# Editing an antibody Fv against a Bacillota DUF2829 protein

The starting design was an antibody Fv modelled against a DUF2829 domain-containing protein from Bacillota. All structures and binding effects described here came from computer prediction, not from experiment.

Target: MGMNFAEALKVMKQGGKVKLPSWGGYWYWDKEKETVMIQCRPQGSEKGELLDIRETKMVEYTLLNVASNEWMLAE

Starting design: VH: DVQLQESGPSLVKPSQTLSLTCSVTGDPIRRGWWSWIRKFPGNRLEYMGYVAYGGDTFYNPSLKSRISITRDTSKNQYYLDLNSVTTEDTATYYCANDAGEYWGQGTLVTVSA VL: DIVLTQSPATLSVTPGNSVSLSCRASQSISFFLHWYQQKSHESPRLLIKYAYQQASGIPSRFRGRGRGTRFRLSINSVETEDFGMYFCQQVLSDLETFGGGTKLEIK

In silico complex, binder last:
Amino acid sequence: MGMNFAEALKVMKQGGKVKLPSWGGYWYWDKEKETVMIQCRPQGSEKGELLDIRETKMVEYTLLNVASNEWMLAE
Amino acid sequence: DVQLQESGPSLVKPSQTLSLTCSVTGDPIRRGWWSWIRKFPGNRLEYMGYVAYGGDTFYNPSLKSRISITRDTSKNQYYLDLNSVTTEDTATYYCANDAGEYWGQGTLVTVSA
Amino acid sequence: DIVLTQSPATLSVTPGNSVSLSCRASQSISFFLHWYQQKSHESPRLLIKYAYQQASGIPSRFRGRGRGTRFRLSINSVETEDFGMYFCQQVLSDLETFGGGTKLEIK
């Protein structure tokens, strides 16, 4: 099931987690920070890094993800 | 584990204000959206409104002039006030979280002269 | 207001058989539909969120499908504990609305 980012953002603001199909990680909305947090996929036995989308240095990659119509529910 | 519990009077007279409290344990209410829903005789559910993080509220337009939803984050409680009640406000009142995962047990409030 | 119409109003079934409950929205709500079960004297229990995703602890016999305006809840091999009311809820708009419910009863 693919959704556009406007729909994915609404899911996140309602407490859900969203991902693109190939991801082992997901994005979610942090209600206290009022921003999207990026839960990166685990590598081996280590938990994935948790990143704040506002602090990304990978702006083009982030915008390409936002432009996708393939967002799906995670978990 | 998150638990919600409604409290308040079970009987209210017409024209008075119906006031209910939802006590929340297991999750700070400052971080969520917290709703009131009621169920009328005959199994009709009505969404009444919410209070969200930051204190923003939404009220069902059919109730807008009569409803107030407030919160006290220090007590981890949120509240429903419904003014000028009539017998048509007789219902079971539920508090619930924004995802619909946790509901209180419900409290029947009867409005009768 | 987004109106949700559930059908049938009552569905009689023998335990062990499978059923499908319908919820129709007056306008597109994309995936923004939840399903609840409510037994007598109990609070609603979330079954399915966002049309498809099973809520935590919900048996796999409950499955949701649909997008846009037409949604279904399937219950495979109904068990005696499944009898009760089922409601759909749209969560697209701030004014969330519920369907009128389907009563699932023993045949």

Numbering runs sequentially along each chain. Binder residues are marked VH or VL, and unmarked residues are the target's.

VL made most of the contacts. VL Phe32 lay against Glu7, Lys10 and Val11 on a target helix, while VL Ser30 and VL Arg67 held Glu7. VL Tyr50 covered Val11 and Leu73 and hydrogen-bonded to Gln14. To one side, VH Arg30 and VH Arg31 formed salt bridges with Glu32. Each variant was compared with the baseline, the best design up to that point.

## VH G100K with VL F31I, Q53T and L92F

VH Gly100 had no stable contact, and VL Phe31 rested on Met1 and Met3. VL Gln53 touched Leu73 and bonded to the Ala74 backbone. VL Leu92 lay against Lys10, bonding to it through its own backbone. The variant showed better predicted binding and became the baseline.

VH Lys100 stayed free, VL Ile31 kept Met3, VL Thr53 kept Leu73, and VL Phe92 kept the backbone bond. VL Tyr52 gained a bond to the Met1 backbone, while VH Arg31 lost its salt bridge. These contacts did not explain the gain, and no single edit could be credited.

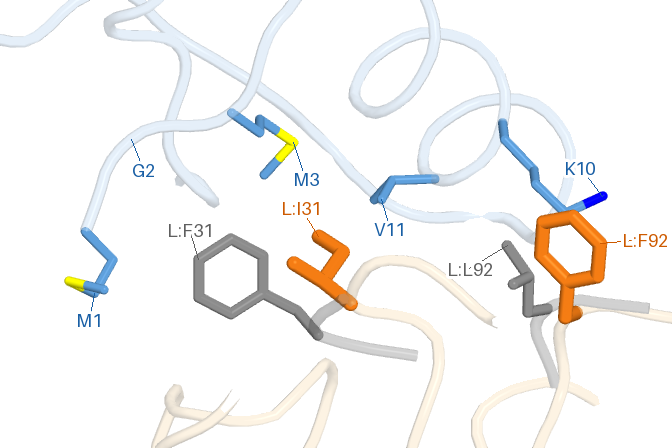
VL F31I and L92F near Met1, Met3 and Lys10, with old side chains gray, new ones orange and target residues blue. Throughout, dashed lines are the polar contacts of just the one model drawn; the discussion ignores those that don't recur across predictions.

## VH D98E

VH Asp98, in CDR-H3, formed a salt bridge with Lys31. What D98E did was boost predicted binding, and it was carried forward. VH Glu98 kept the bridge and also leaned on Gln14. Its extra methylene probably let one side chain serve both residues.

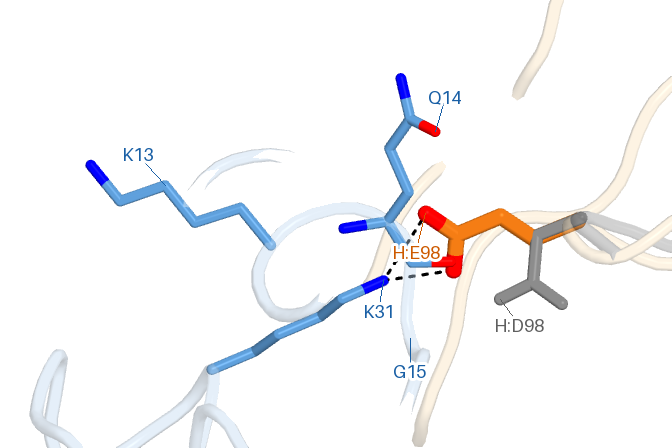
VH D98E with Gln14 and Lys31.

## VH G32S and Y53E with VL F32W and T53H

VH Gly32 grazed Lys31, and VH Tyr53 lay against Lys31 and Glu32. VL Phe32 spanned Glu7, Lys10, Val11 and Gln14, and VL Thr53 touched Leu73. The computed verdict was severe impairment, with no reliable placement on the target. A bulky indole may have crowded the helix, or the new acid may have repelled Glu32.

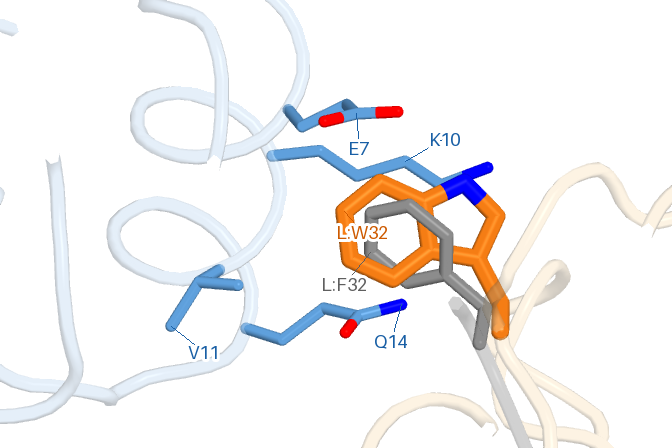
VL F32W with Glu7, Lys10, Val11 and Gln14.

## VL T53I and F92Y

VL Thr53 touched Leu73, and VL Phe92 made its backbone bond to Lys10. With these edits, predicted affinity fell sharply. Yet both contacts survived, and VL Tyr92 also rested against Lys10, so the contacts left the loss unexplained.

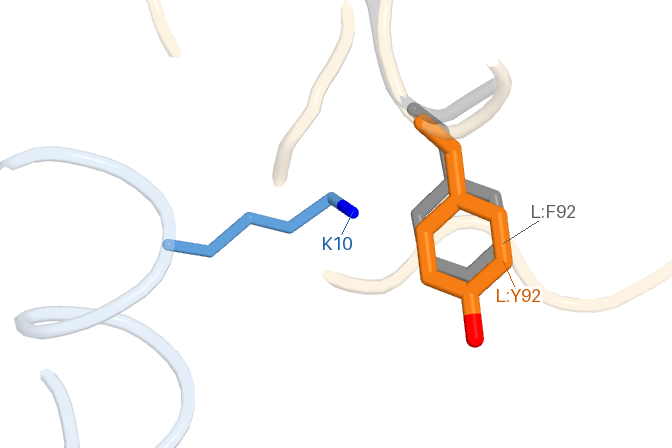
VL F92Y beside Lys10.

## VH W33Y

VH Trp33, in CDR-H1, lay against Lys31. The variant was predicted to bind about as well as the baseline and was not kept. VH Tyr33 made the same contact, suggesting that either aromatic ring could support the lysine's long side chain.

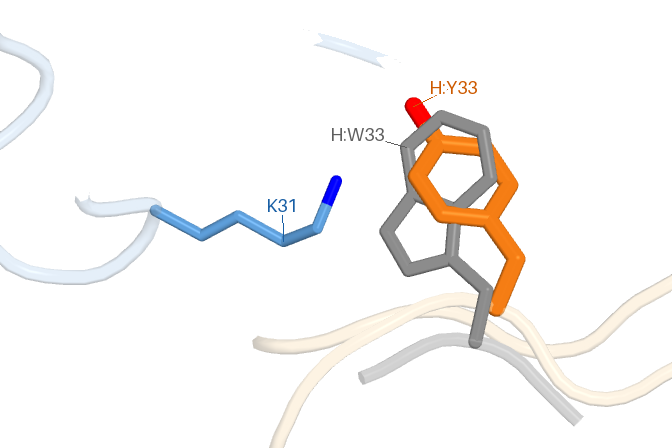
VH W33Y beside Lys31.

## VL F92E

VL Phe92, in CDR-L3, held Lys10 through its backbone. The modelled interface was about as good with F92E, and the baseline stood. VL Glu92 kept that bond and added a salt bridge to Lys10. The cost of stripping water from both charges may have cancelled the benefit.

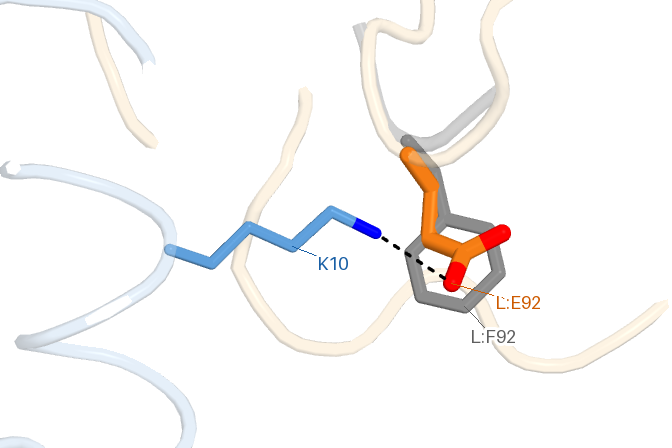
VL F92E beside Lys10.

## VL T53G

VL Thr53, in CDR-L2, sat against Leu73. The variant showed essentially unchanged predicted binding and was set aside. VL Gly53 only brushed Leu73, so that contact probably contributed little.

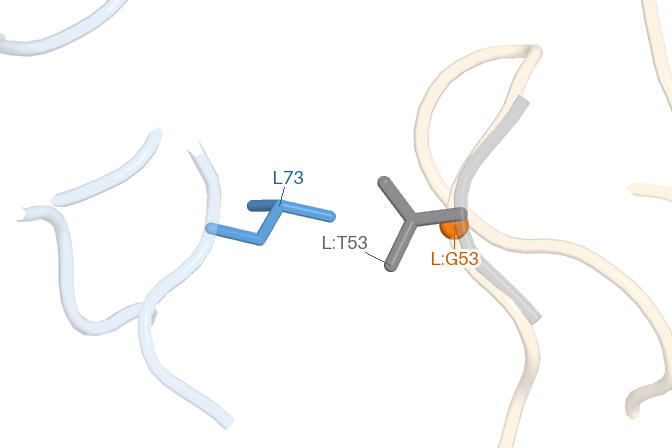
VL T53G beside Leu73.

## VL F32Q and Y52L

VL Phe32 covered the helix, while VL Tyr52 rested on Met1 and bonded to its backbone. Together the edits greatly reduced predicted binding, leaving no dependable model of the complex. Glutamine probably covered Val11 poorly, and leucine had no hydroxyl to offer Met1, but the effects could not be separated.

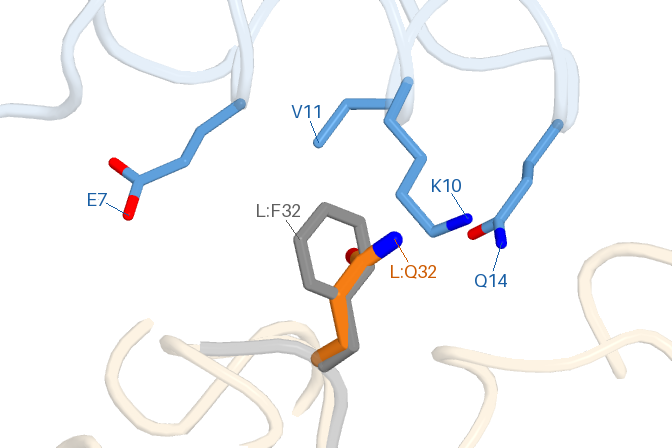
VL F32Q with Glu7, Lys10, Val11 and Gln14, the variant overlaid on the earlier design's pose.

## VH P28S and G32D with VL V91H and F92D

VH Pro28 had no stable contact, and VH Gly32 grazed Lys31. The backbones of VL Val91 and VL Phe92 bonded to Gln14 and Lys10, respectively. The prediction was a major impairment, with the Fv's position uncertain. The new side chains may have distorted CDR-L3 and displaced those backbone bonds.

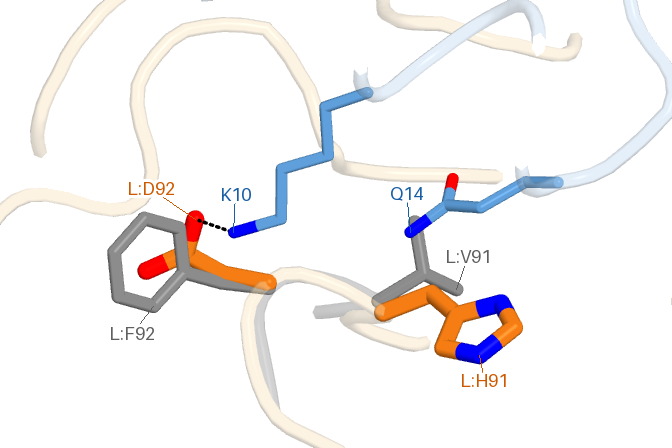
VL V91H and F92D with Lys10 and Gln14.

## VH Y53G with VL Y50G, T53S and V91T

VH Tyr53 touched Lys31 and Glu32, and VL Thr53 touched Leu73. VL Tyr50 covered Val11 and Leu73, and both it and the VL Val91 backbone bonded to Gln14. Computed affinity dropped steeply, and no trustworthy binding mode emerged. Replacing two tyrosines with glycine probably removed too much contact surface and loosened the loops.

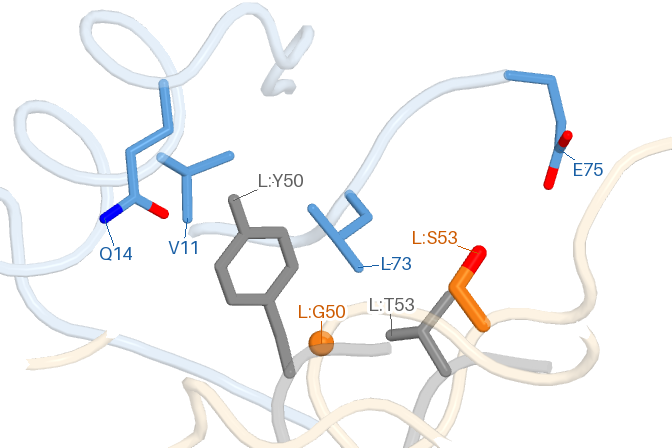
VL Y50G and T53S with Val11, Gln14 and Leu73.

## VL I31S, F32Y, Y50T and Y52M

VL Ile31 and VL Tyr52 covered Met3 and Met1, while VL Phe32 and VL Tyr50 shared Val11 and Gln14. The variant was expected to bind far less avidly than the baseline and could not be docked with confidence. Smaller or more polar side chains probably suited this largely nonpolar patch poorly.

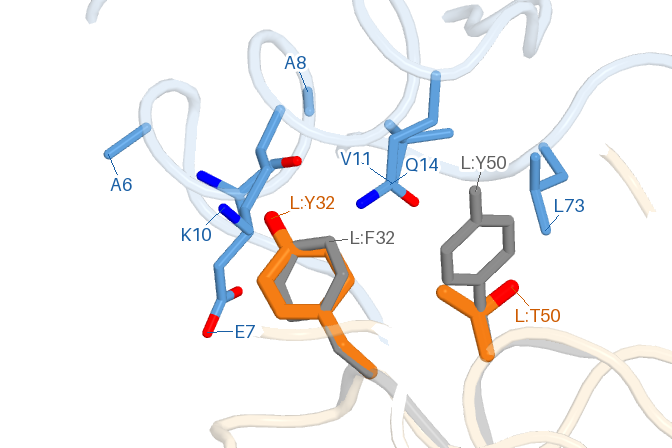
VL F32Y and Y50T with Glu7, Val11, Gln14 and Leu73, the variant overlaid on the earlier design's pose.

## VH A99Q

VH Ala99, in CDR-H3, made no lasting contact. The modelled interface improved with A99Q, which joined the baseline. VH Gln99 hydrogen-bonded to the Gln14 backbone and lay against Gly15. Its length and amide apparently reached exposed backbone at the helix end that alanine could not.

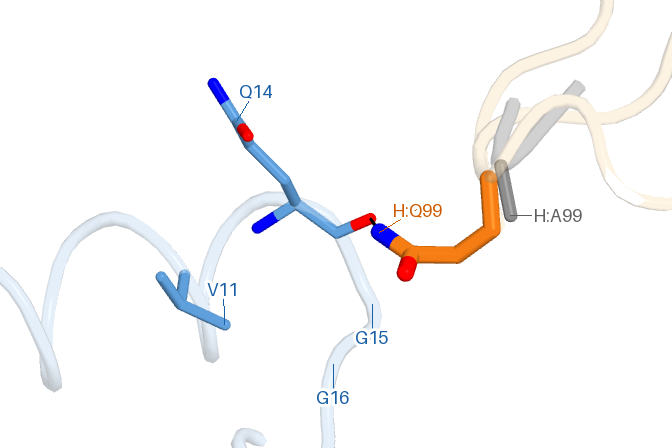
VH A99Q with Gln14 and Gly15.

## VH R31F

VH Arg31, in CDR-H1, had no stable contact at this stage. The variant showed similar predicted binding and was not adopted. VH Phe31 merely skimmed Glu32, an acid that probably offered the ring little.

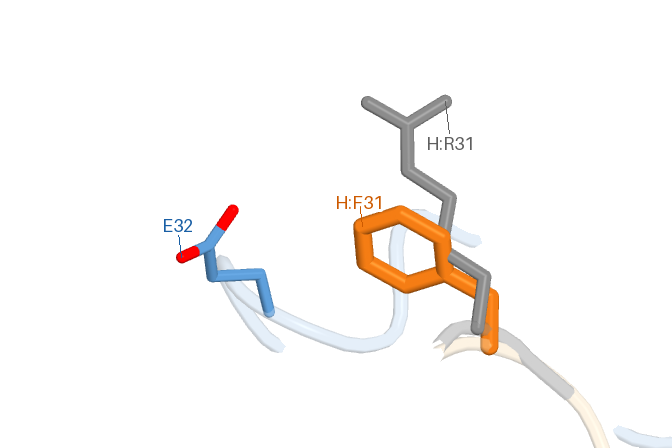
VH R31F beside Glu32.

## VH G32Y with VL I31V, F32Y and F92Y

VH Gly32 grazed Lys31, VL Ile31 touched Met3, and VL Phe32 spanned the helix. VL Phe92 now rested on Lys10 as well as bonding to it. The edits cut predicted binding heavily, and the complex had no convincing arrangement. Added hydroxyls may have fitted badly against the helix. F32Y and F92Y had each appeared in another poor variant, though never alone.

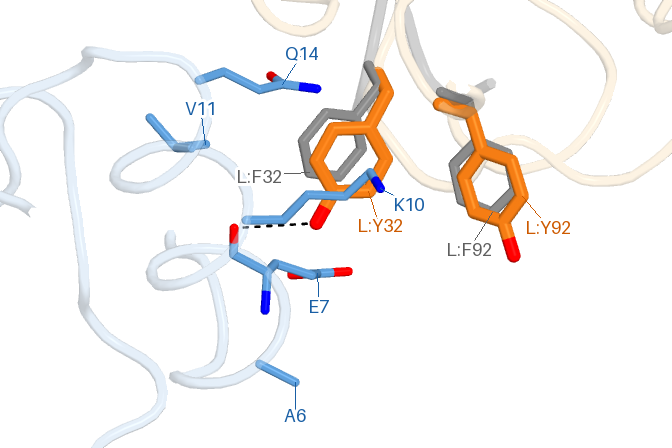
VL F32Y and F92Y with Glu7, Lys10, Val11 and Gln14.

## VH E98T

VH Glu98 paired with Lys31 and leaned on Gln14. The computed result was an impairment, so glutamate stayed. VH Thr98 lost the salt bridge and scarcely reached Gln14, and VH Gln99 lost contact with Gly15. Taken with D98E, this suggested that both charge and length mattered here.

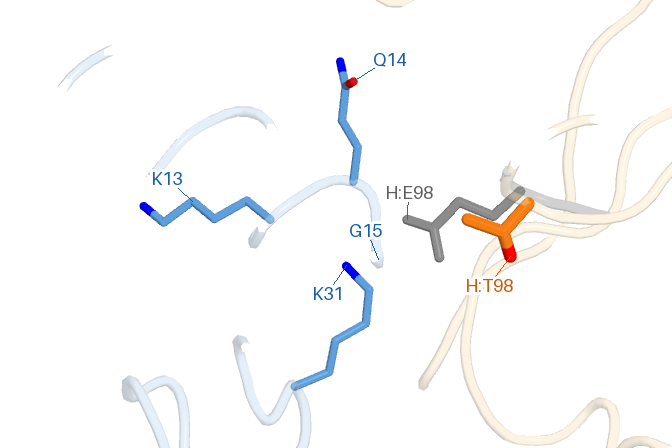
VH E98T with Gln14, Gly15 and Lys31.

## VH G32A and Y53I with VL F32W and F92L

VH Gly32 and VH Tyr53 bordered Lys31, with the tyrosine also on Glu32. VL Phe32 covered the helix, and VL Phe92 held Lys10. Predicted affinity fell a long way, with no credible docked structure. VL Leu92 had been tolerated in the starting design, so the recurring F32W was a likelier suspect, though the VH edits could not be excluded.

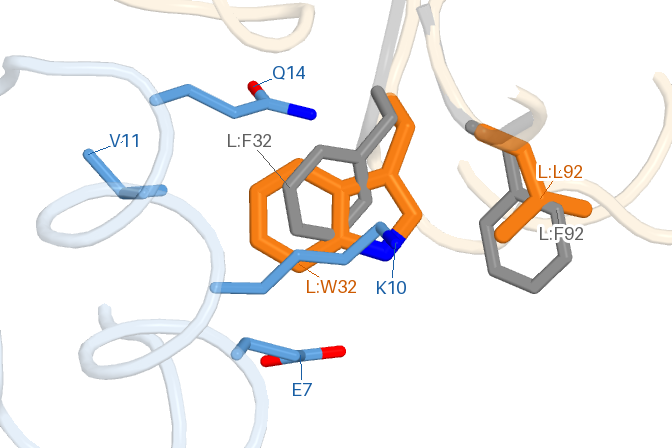
VL F32W and F92L with Glu7, Lys10, Val11 and Gln14, the variant overlaid on the earlier design's pose.

## VH G32D with VL Y52W

VH Gly32 grazed Lys31, and VL Tyr52 rested on Met1. The variant was predicted to bind more avidly than the baseline and replaced it.

VH Asp32 made no stable contact, while VL Trp52 covered both Met1 and Gly2. VH Arg31 regained its salt bridge with Glu32, VL Ile31 reached Glu7, and VH Tyr53 left Lys31 and Glu32. The broader ring plausibly suited the target's N-terminus, but neither edit was tested alone.

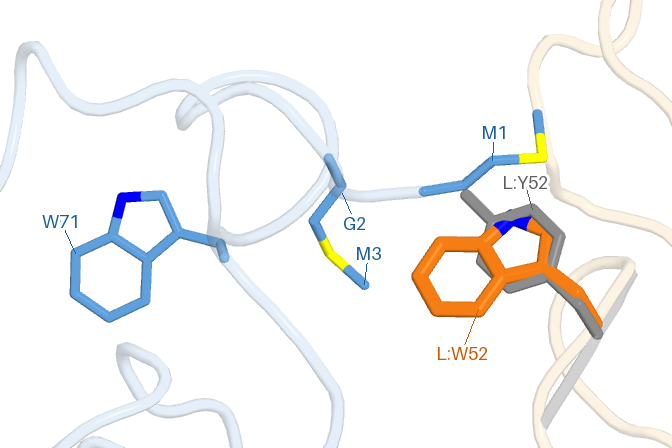
VL Y52W with Met1, Gly2 and Met3.

## The resulting design

That variant was the best overall, with a confidently modelled interface and far better predicted binding than the start. It carried VH G32D, D98E, A99Q and G100K, and VL F31I, Y52W, Q53T and L92F.

Final design: VH: DVQLQESGPSLVKPSQTLSLTCSVTGDPIRRDWWSWIRKFPGNRLEYMGYVAYGGDTFYNPSLKSRISITRDTSKNQYYLDLNSVTTEDTATYYCANEQKEYWGQGTLVTVSA VL: DIVLTQSPATLSVTPGNSVSLSCRASQSISIFLHWYQQKSHESPRLLIKYAWTQASGIPSRFRGRGRGTRFRLSINSVETEDFGMYFCQQVFSDLETFGGGTKLEIK

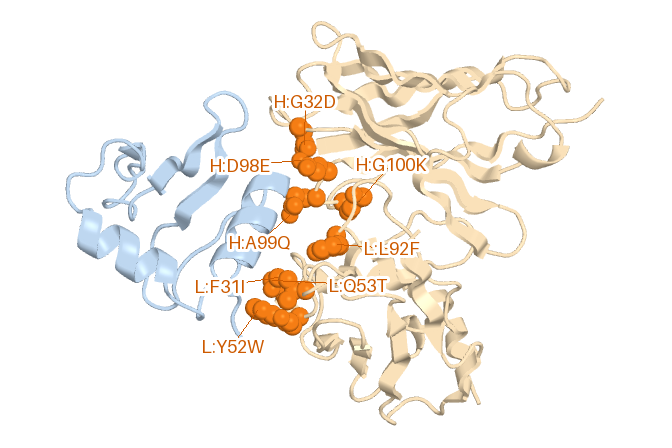
The whole final complex, with the target pale blue, the binder pale orange and side chains that differ from the start as orange spheres.

## What this target wants

The predictions favored aromatic cover over the Glu7 to Gln14 helix, supplied by VL Phe32 and VL Tyr50. Every variant replacing either fared far worse, although always alongside other edits. Around them, VL Ser30 and VL Arg67 gave Glu7 polar partners, and the backbones of VL Val91 and VL Phe92 held Gln14 and Lys10. Nonpolar VL Ile31 and VL Trp52 covered the N-terminal methionines.

The clearest single-edit gains were in CDR-H3: a long acid at VH 98 to reach Lys31 and Gln14, and glutamine at VH 99 for the Gln14 backbone. VH 31, VH 33, VL 53 and VL 92 each tolerated a substitution without benefit. The predictions argued against a short neutral residue at VH 98, against pairing VL Ile53 with VL Tyr92, and against changing several helix-facing residues at once.